Engineer: The target is a bacterial protein annotated as S23 ribosomal protein: MSNFRNLLIWQKAMALVTRIYTATGSFPKEEMFGLTSQIRRCGVSIPSNIAEGYGRSANAEMIRFLNIATGSLFELQTQLEIAYNVSYISEEIFNNLIQDTRELEIMLVSFTNKIKQRN

The starting binder is a nanobody, numbered sequentially along its chain: EVQLLESGGGLVQPGGSLRLSCAASGRAISSLYMAWFRQAPGKERELVSEISRAGKTDYADSVKGRFTISRDNSKNTLYLQMNSLKPEDTAVYYCNAIYPGESGNKEYWGQGTLVTVSS

Co-folded model of the target and the binder:
Amino acid sequence: MSNFRNLLIWQKAMALVTRIYTATGSFPKEEMFGLTSQIRRCGVSIPSNIAEGYGRSANAEMIRFLNIATGSLFELQTQLEIAYNVSYISEEIFNNLIQDTRELEIMLVSFTNKIKQRN
Amino acid sequence: EVQLLESGGGLVQPGGSLRLSCAASGRAISSLYMAWFRQAPGKERELVSEISRAGKTDYADSVKGRFTISRDNSKNTLYLQMNSLKPEDTAVYYCNAIYPGESGNKEYWGQGTLVTVSS
């Protein structure tokens, strides 16, 4: 059985989710079913799709789920910028989170390209 | 519940064209990650083309410049325009949709439509 838990991209994504929950914990109560929920959903989607893709036997299906994870990462980056623009997170928190997402983005793209080259 | 119904397959000579259609029901196609896969006899299923919820398209190298994926949100239909067809394109073509849910992805497949490219 494949063990996605050993993947650095999965571990980084899981750590990012923890930071996302911490950062959104102080959002206004009225956002609980709005921006807070949306940001948390995008965050959770990233490691979930990495894990699901790694469990697929066909490289084409693995690549597709990795691409979905990457798409969720882009949505998260957008939503974090919205949160910053409406002053729900400080510039320092925003910059730290965005840097984390960019590091994960580079690793995801690199990993996906390596899978594509095996075909 | 999403249902996918493909049509448009058939017999065509090399160099010819076909347009495949995939009518979706149950959810708006704009909320789905849609794709075309194909499976030739004795080979593994392969991703041919995909379109993200935002409309970003991607193609397998073997079909780039010859195939075009598109969608019509008002008809809830995904298309694959296949030009300059080659015998190597002979396969059963499958429509695929992924709905990214909070408790995991839900994946849907059509029944497939046969494309035969033969002189």

How does it sit?

Analyst: Every structure and effect here comes from a computed prediction of the interface, with nothing measured. The binder lies against a largely helical surface. In CDR1, Y33 makes a backbone hydrogen bond to target R64 and packs against I68. In CDR2, R53 forms a salt bridge with target E75. Framework residues F37 and L47 rest on target E61 and A60, respectively.

In CDR3, N96 hydrogen-bonds to target R64, I98 lies against R64, F65 and I68, and N105 hydrogen-bonds to N49 and E52. Binder E102 and E107 pair with target R41 and R56, respectively.

Engineer: Do A35T in CDR1 and E102L in CDR3 together reduce affinity for the target?

Analyst: Yes, predicted affinity falls sharply. A35 only grazes target R64, and E102 has its salt bridge to R41. Threonine adds bulk and leucine removes the charge, so either could be responsible. The variant has no reliable pose to examine.

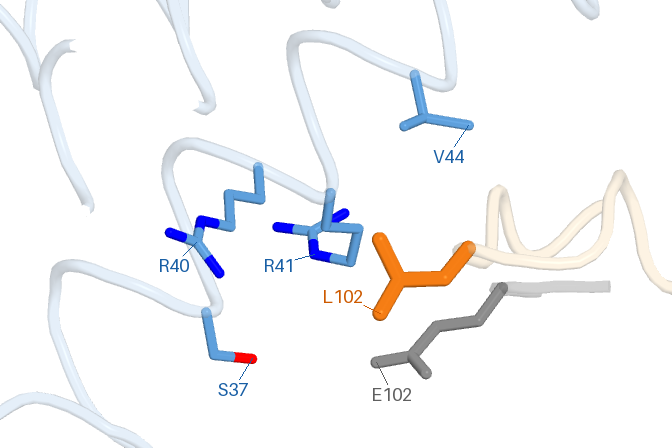
E102L near target S37, R40, R41 and V44, with the old side chain gray, the new one orange and target residues blue. In every panel, a dashed line is a polar contact in that particular model; the text follows the consensus of the predictions, so the two can differ.

Engineer: Is a variant with A97G and I98F, both in CDR3, worse at binding than the current lead?

Analyst: Yes, it is predicted to be far worse. A97 makes no lasting contact, while I98 fits against target R64, F65 and I68. Phenylalanine may be too large there, or glycine may loosen the loop, but the variant's placement is too uncertain to tell.

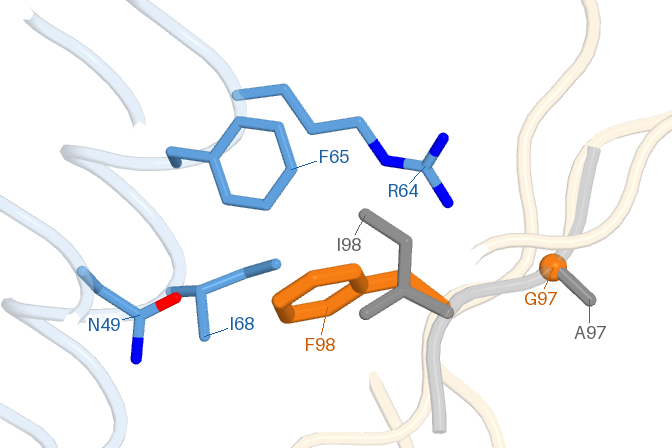
I98F and A97G laid onto the earlier design's pose, near target N49, R64, F65 and I68.

Engineer: If the binder carried Y33D, would binding get stronger?

Analyst: No, it is expected to weaken, and no dependable pose emerges. Aspartate can still offer a backbone hydrogen bond, but it puts a short, charged group where a ring covered target I68. That is plausibly a poor match for a hydrophobic neighbor.

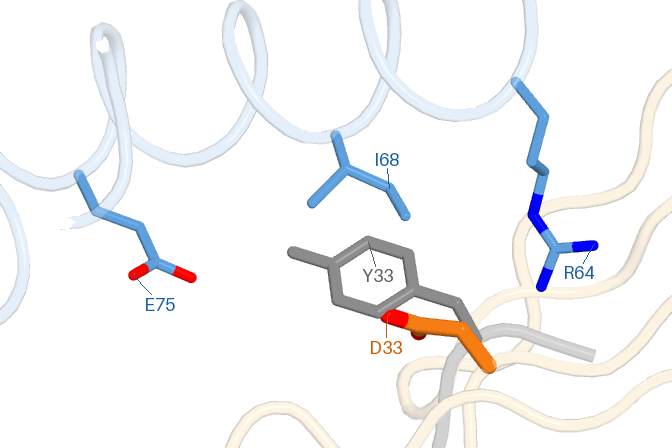
Y33D near target R64, I68 and E75.

Engineer: What are Y33S and A35Q likely to do to binding?

Analyst: Likely diminish it greatly. Serine gives up the ring beside target I68, and glutamine needs much more room than alanine near R64. With both CDR1 mutations present and the pose unresolved, neither can be singled out.

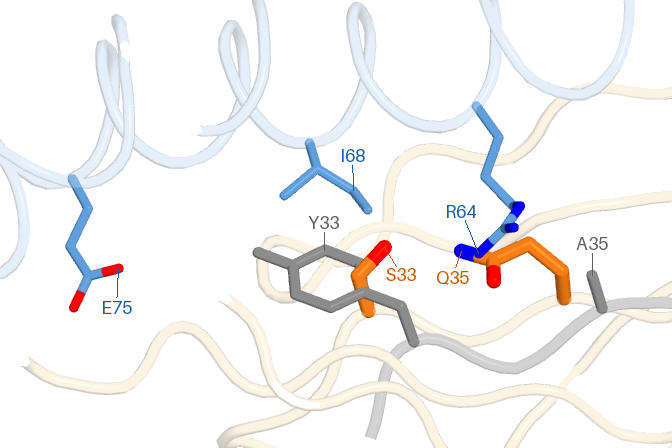
Y33S and A35Q near target R64, I68 and E75.

Engineer: Would I98V with N105D be a step backward?

Analyst: Yes, predicted binding worsens. Valine trims the side chain lying on target R64, F65 and I68, while aspartate brings negative charge to a position that hydrogen-bonds to N49 and the acidic E52. Repulsion is possible, but the variant has no trustworthy pose, and this round cannot separate the mutations.

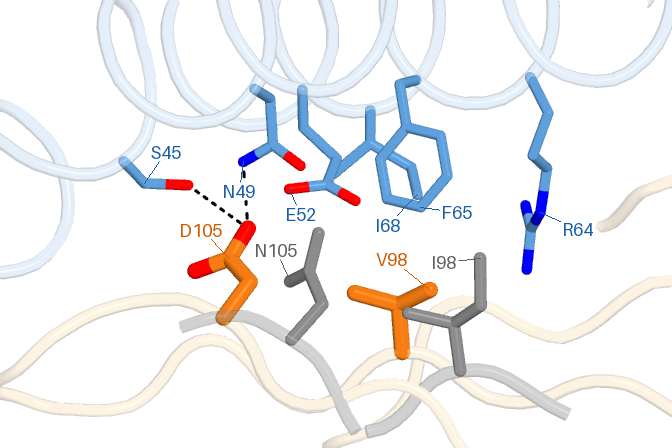
I98V and N105D near target S45, N49, E52, R64, F65 and I68.

Engineer: Does E50D in CDR2, together with I98V, leave affinity intact?

Analyst: No, predicted affinity actually rises a great deal, and this becomes the current lead. E50 hardly reaches target R64, whereas the shorter D50 forms a salt bridge with it and both packs against and hydrogen-bonds to N67. V98 keeps target F65 and I68 but lets go of R64.

Elsewhere, binder Y33 gains hydrogen bonds to target S72 and E75, A35 settles against R64, and F37 leaves E61. The shorter side chains may let the surfaces seat better, though the credit belongs to the pair.

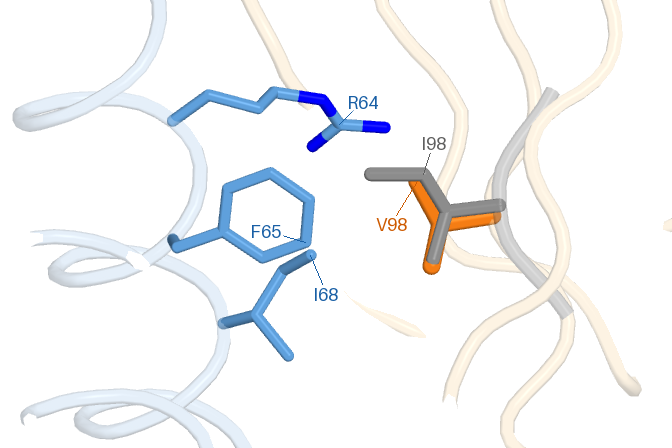
I98V near target R64, F65 and I68.

Engineer: On that lead, does N105D alone reduce affinity?

Analyst: Yes, the prediction drops steeply, with no convincing pose. Asparagine's amide can donate hydrogen bonds at target N49 and E52. Aspartate is nearly the same size, but it loses that ability and probably repels E52.

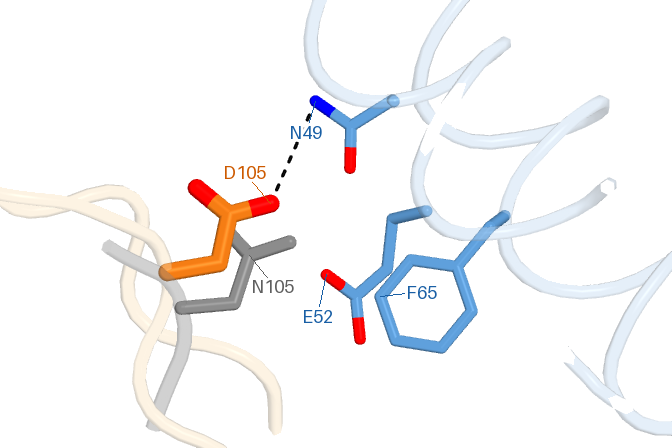
N105D near target N49, E52 and F65.

Engineer: Is the A35L variant worse at binding than the current lead?

Analyst: Yes, far worse by prediction. Alanine's methyl group already touches target R64, so leucine probably has no room, although the variant cannot be placed with confidence. Crowding would also fit the earlier variants carrying threonine or glutamine here.

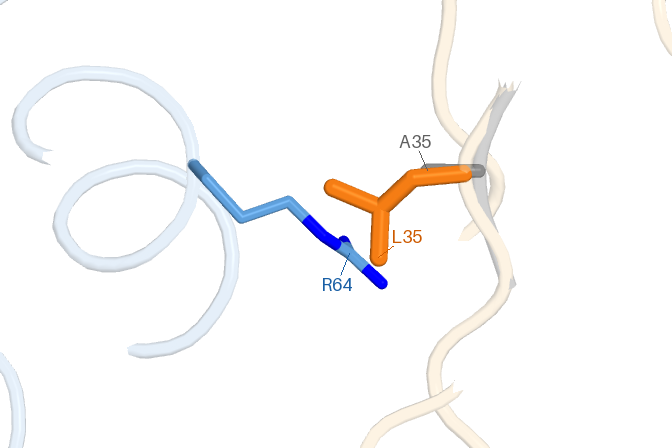
A35L laid onto the earlier design's pose, beside target R64.

Engineer: If the binder carried N96D, would binding get stronger?

Analyst: No, it is expected to stay about the same, so the lead keeps N96. The hydrogen bond to target R64 becomes a salt bridge. With binder D50 already pairing with that arginine, another negative charge may add little.

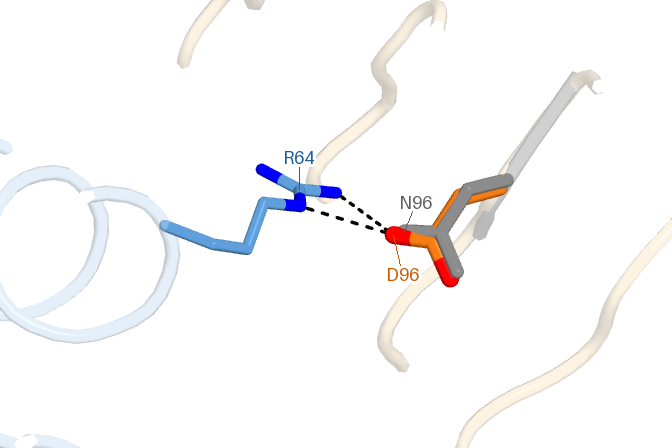
N96D beside target R64.

Engineer: What's Y33I likely to do?

Analyst: Likely diminish binding. Isoleucine keeps the backbone hydrogen bond to target R64 and the packing on I68, but loses tyrosine's hydrogen bonds to S72 and E75. Hydrophobic contact alone seems insufficient, and a branched side chain may fit less well than a flat ring.

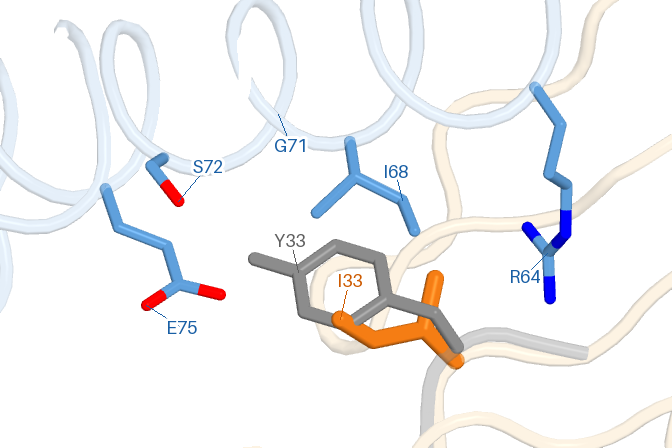
Y33I near target R64, I68, G71, S72 and E75.

Engineer: Would M34Q in CDR1 with N105K be a step backward?

Analyst: Yes, a long one in the prediction. Position 34 only brushes target R64 either way. K105 replaces asparagine's hydrogen bonds with a salt bridge to target E52 and packing against N49, E52 and F65, while binder E107 moves away from the like-charged target E61. These contacts look reasonable and don't explain the loss. Position 34 usually points into a nanobody's core, so glutamine could also be at fault.

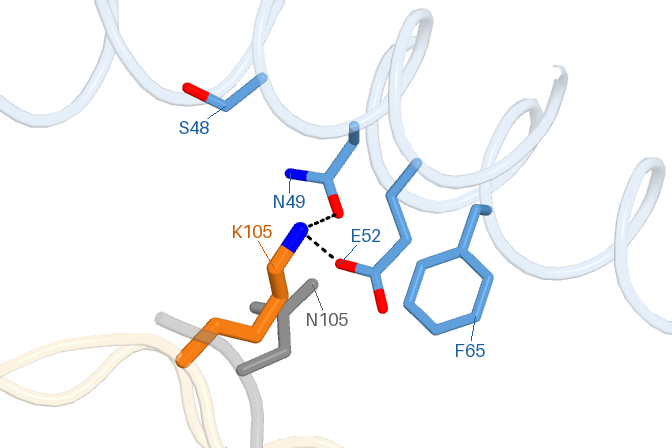
N105K near target S48, N49, E52 and F65.

Engineer: Do D50G and A54I, both in CDR2, leave affinity intact?

Analyst: No, computed affinity drops heavily. Glycine gives up all of D50's contacts with target R64 and N67, and binder D58 loses a salt bridge to target K116. A54 is barely in reach of target E75, and I54 merely skims F74 and E75. Emptying position 50 is a plausible cause, but it is not isolated.

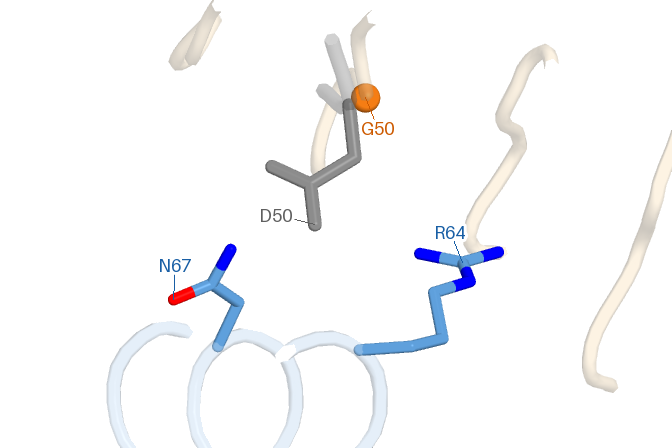
D50G near target R64 and N67.

Engineer: Do Y59L in CDR2 and N96S in CDR3 reduce affinity?

Analyst: No, they leave predicted affinity about as it is, and neither is kept. L59 loses tyrosine's faint contact with target K116, while S96 still hydrogen-bonds to R64, including through the backbone. Binder L47's packing and D50's salt bridge with R64 both disappear, and E107 comes near the like-charged target E52. The network around R64 apparently tolerates some rearrangement.

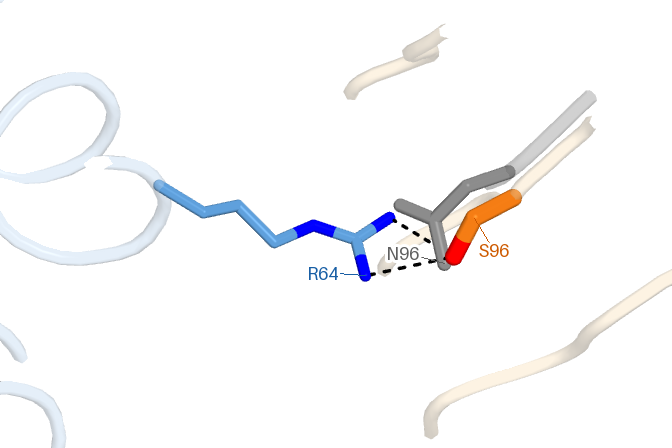
N96S beside target R64.

Engineer: Is the K56Y variant, in CDR2, worse at binding than the current lead?

Analyst: No, it is predicted to be better and becomes the current lead. Lysine and tyrosine both lie against target F74, so the partner is unchanged. An aromatic ring probably complements that phenylalanine better than a flexible, charged chain does.

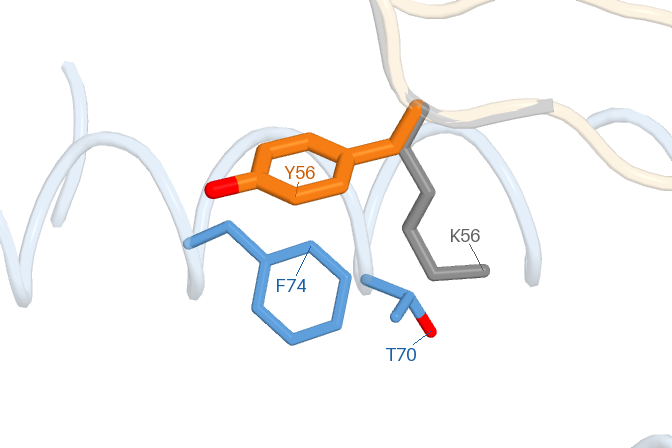
K56Y near target T70 and F74.

Engineer: If the binder carried N105R, would binding get stronger?

Analyst: No, it is expected to weaken greatly. N105 hydrogen-bonds to target N49 and E52 and touches F65, whereas arginine finds no stable partner. Binder E102 regains its salt bridge and packing with target R41, and E107 moves away from E61, evidently without compensating. Taken with the aspartate and lysine variants, this suggests the site prefers a compact, neutral amide.

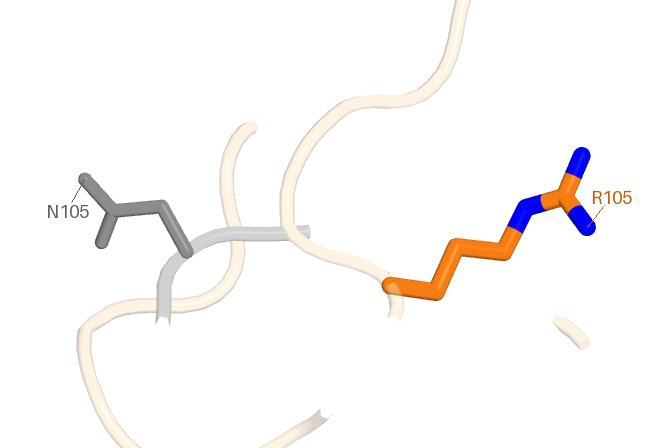
N105R with the old binder laid onto the new pose, where no target residue is close enough to be drawn.

Engineer: What's Y33H likely to do to binding?

Analyst: Likely enhance it, and this variant takes over as the current lead. Histidine keeps the backbone hydrogen bond to target R64 and the packing on I68. Like isoleucine, it lacks the hydrogen bonds to S72 and E75, so those look dispensable. Meanwhile, binder A54 gains packing on target E75, and Y56 on N67 and T70. A smaller flat ring may cover I68 while letting CDR2 draw closer.

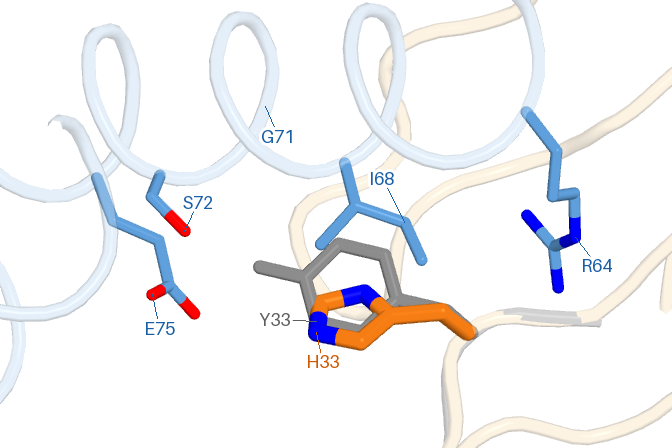
Y33H near target R64, I68, G71, S72 and E75.

Engineer: Would Y56I be a step backward?

Analyst: Yes, predicted binding worsens greatly. Tyrosine spreads across target N67, T70, G71 and F74, while isoleucine reaches only F74. Binder Y59 also loses its backbone hydrogen bond to target K116, and binder K64 moves away from that same lysine. The ring's breadth seems to matter more than hydrophobicity alone.

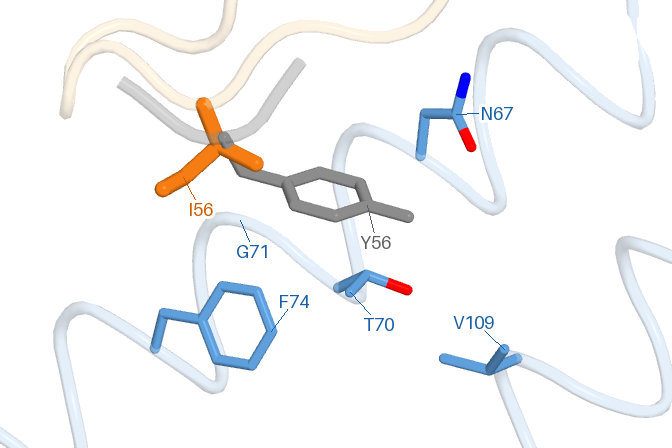
Y56I near target N67, T70, G71, F74 and V109.

Engineer: Which design comes out best overall?

Analyst: The one carrying Y33H, E50D, K56Y and I98V. It is predicted to bind far better than the start, with a confidently modelled interface. Its sequence is: EVQLLESGGGLVQPGGSLRLSCAASGRAISSLHMAWFRQAPGKERELVSDISRAGYTDYADSVKGRFTISRDNSKNTLYLQMNSLKPEDTAVYYCNAVYPGESGNKEYWGQGTLVTVSS

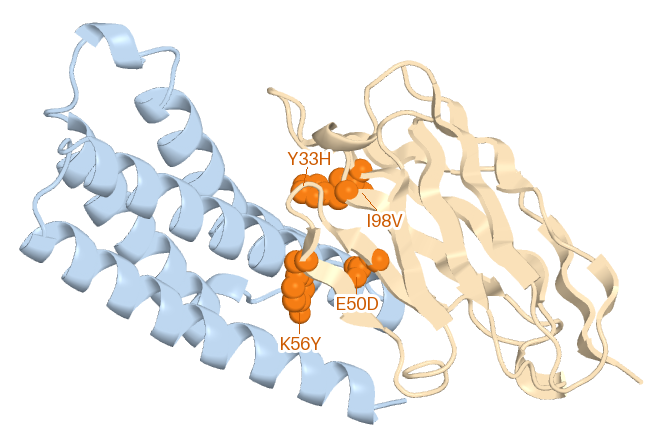
The whole final complex, with the target pale blue, the binder pale orange and side chains that differ from the start as orange spheres.

Engineer: What does this target want from a binder?

Analyst: The predictions favor a close fit along the target helix running from A60 to E75, centered on R64. Around that arginine they favor a small A35, a short acidic D50 that also engages N67, and a small polar residue at 96, supported by framework F37 and L47. V98, which arrived together with D50, covers target F65 and I68.

They favor rings at binder 33 and 56: histidine against target I68, and tyrosine across N67, T70, G71 and F74. A neutral N105 suits target N49 and E52. At the edges, binder R53, D58 and E107 pair with target E75, K116 and R56, respectively, though those positions are never varied.

They argue against bulk at 35, either charge at 105, aspartate at 33 and isoleucine in place of either ring. Glycine at 50 and phenylalanine at 98 are suspect too, but each appears only alongside another mutation. An added salt bridge is no guarantee of stronger predicted binding here, where size and shape seem to count at least as much as charge.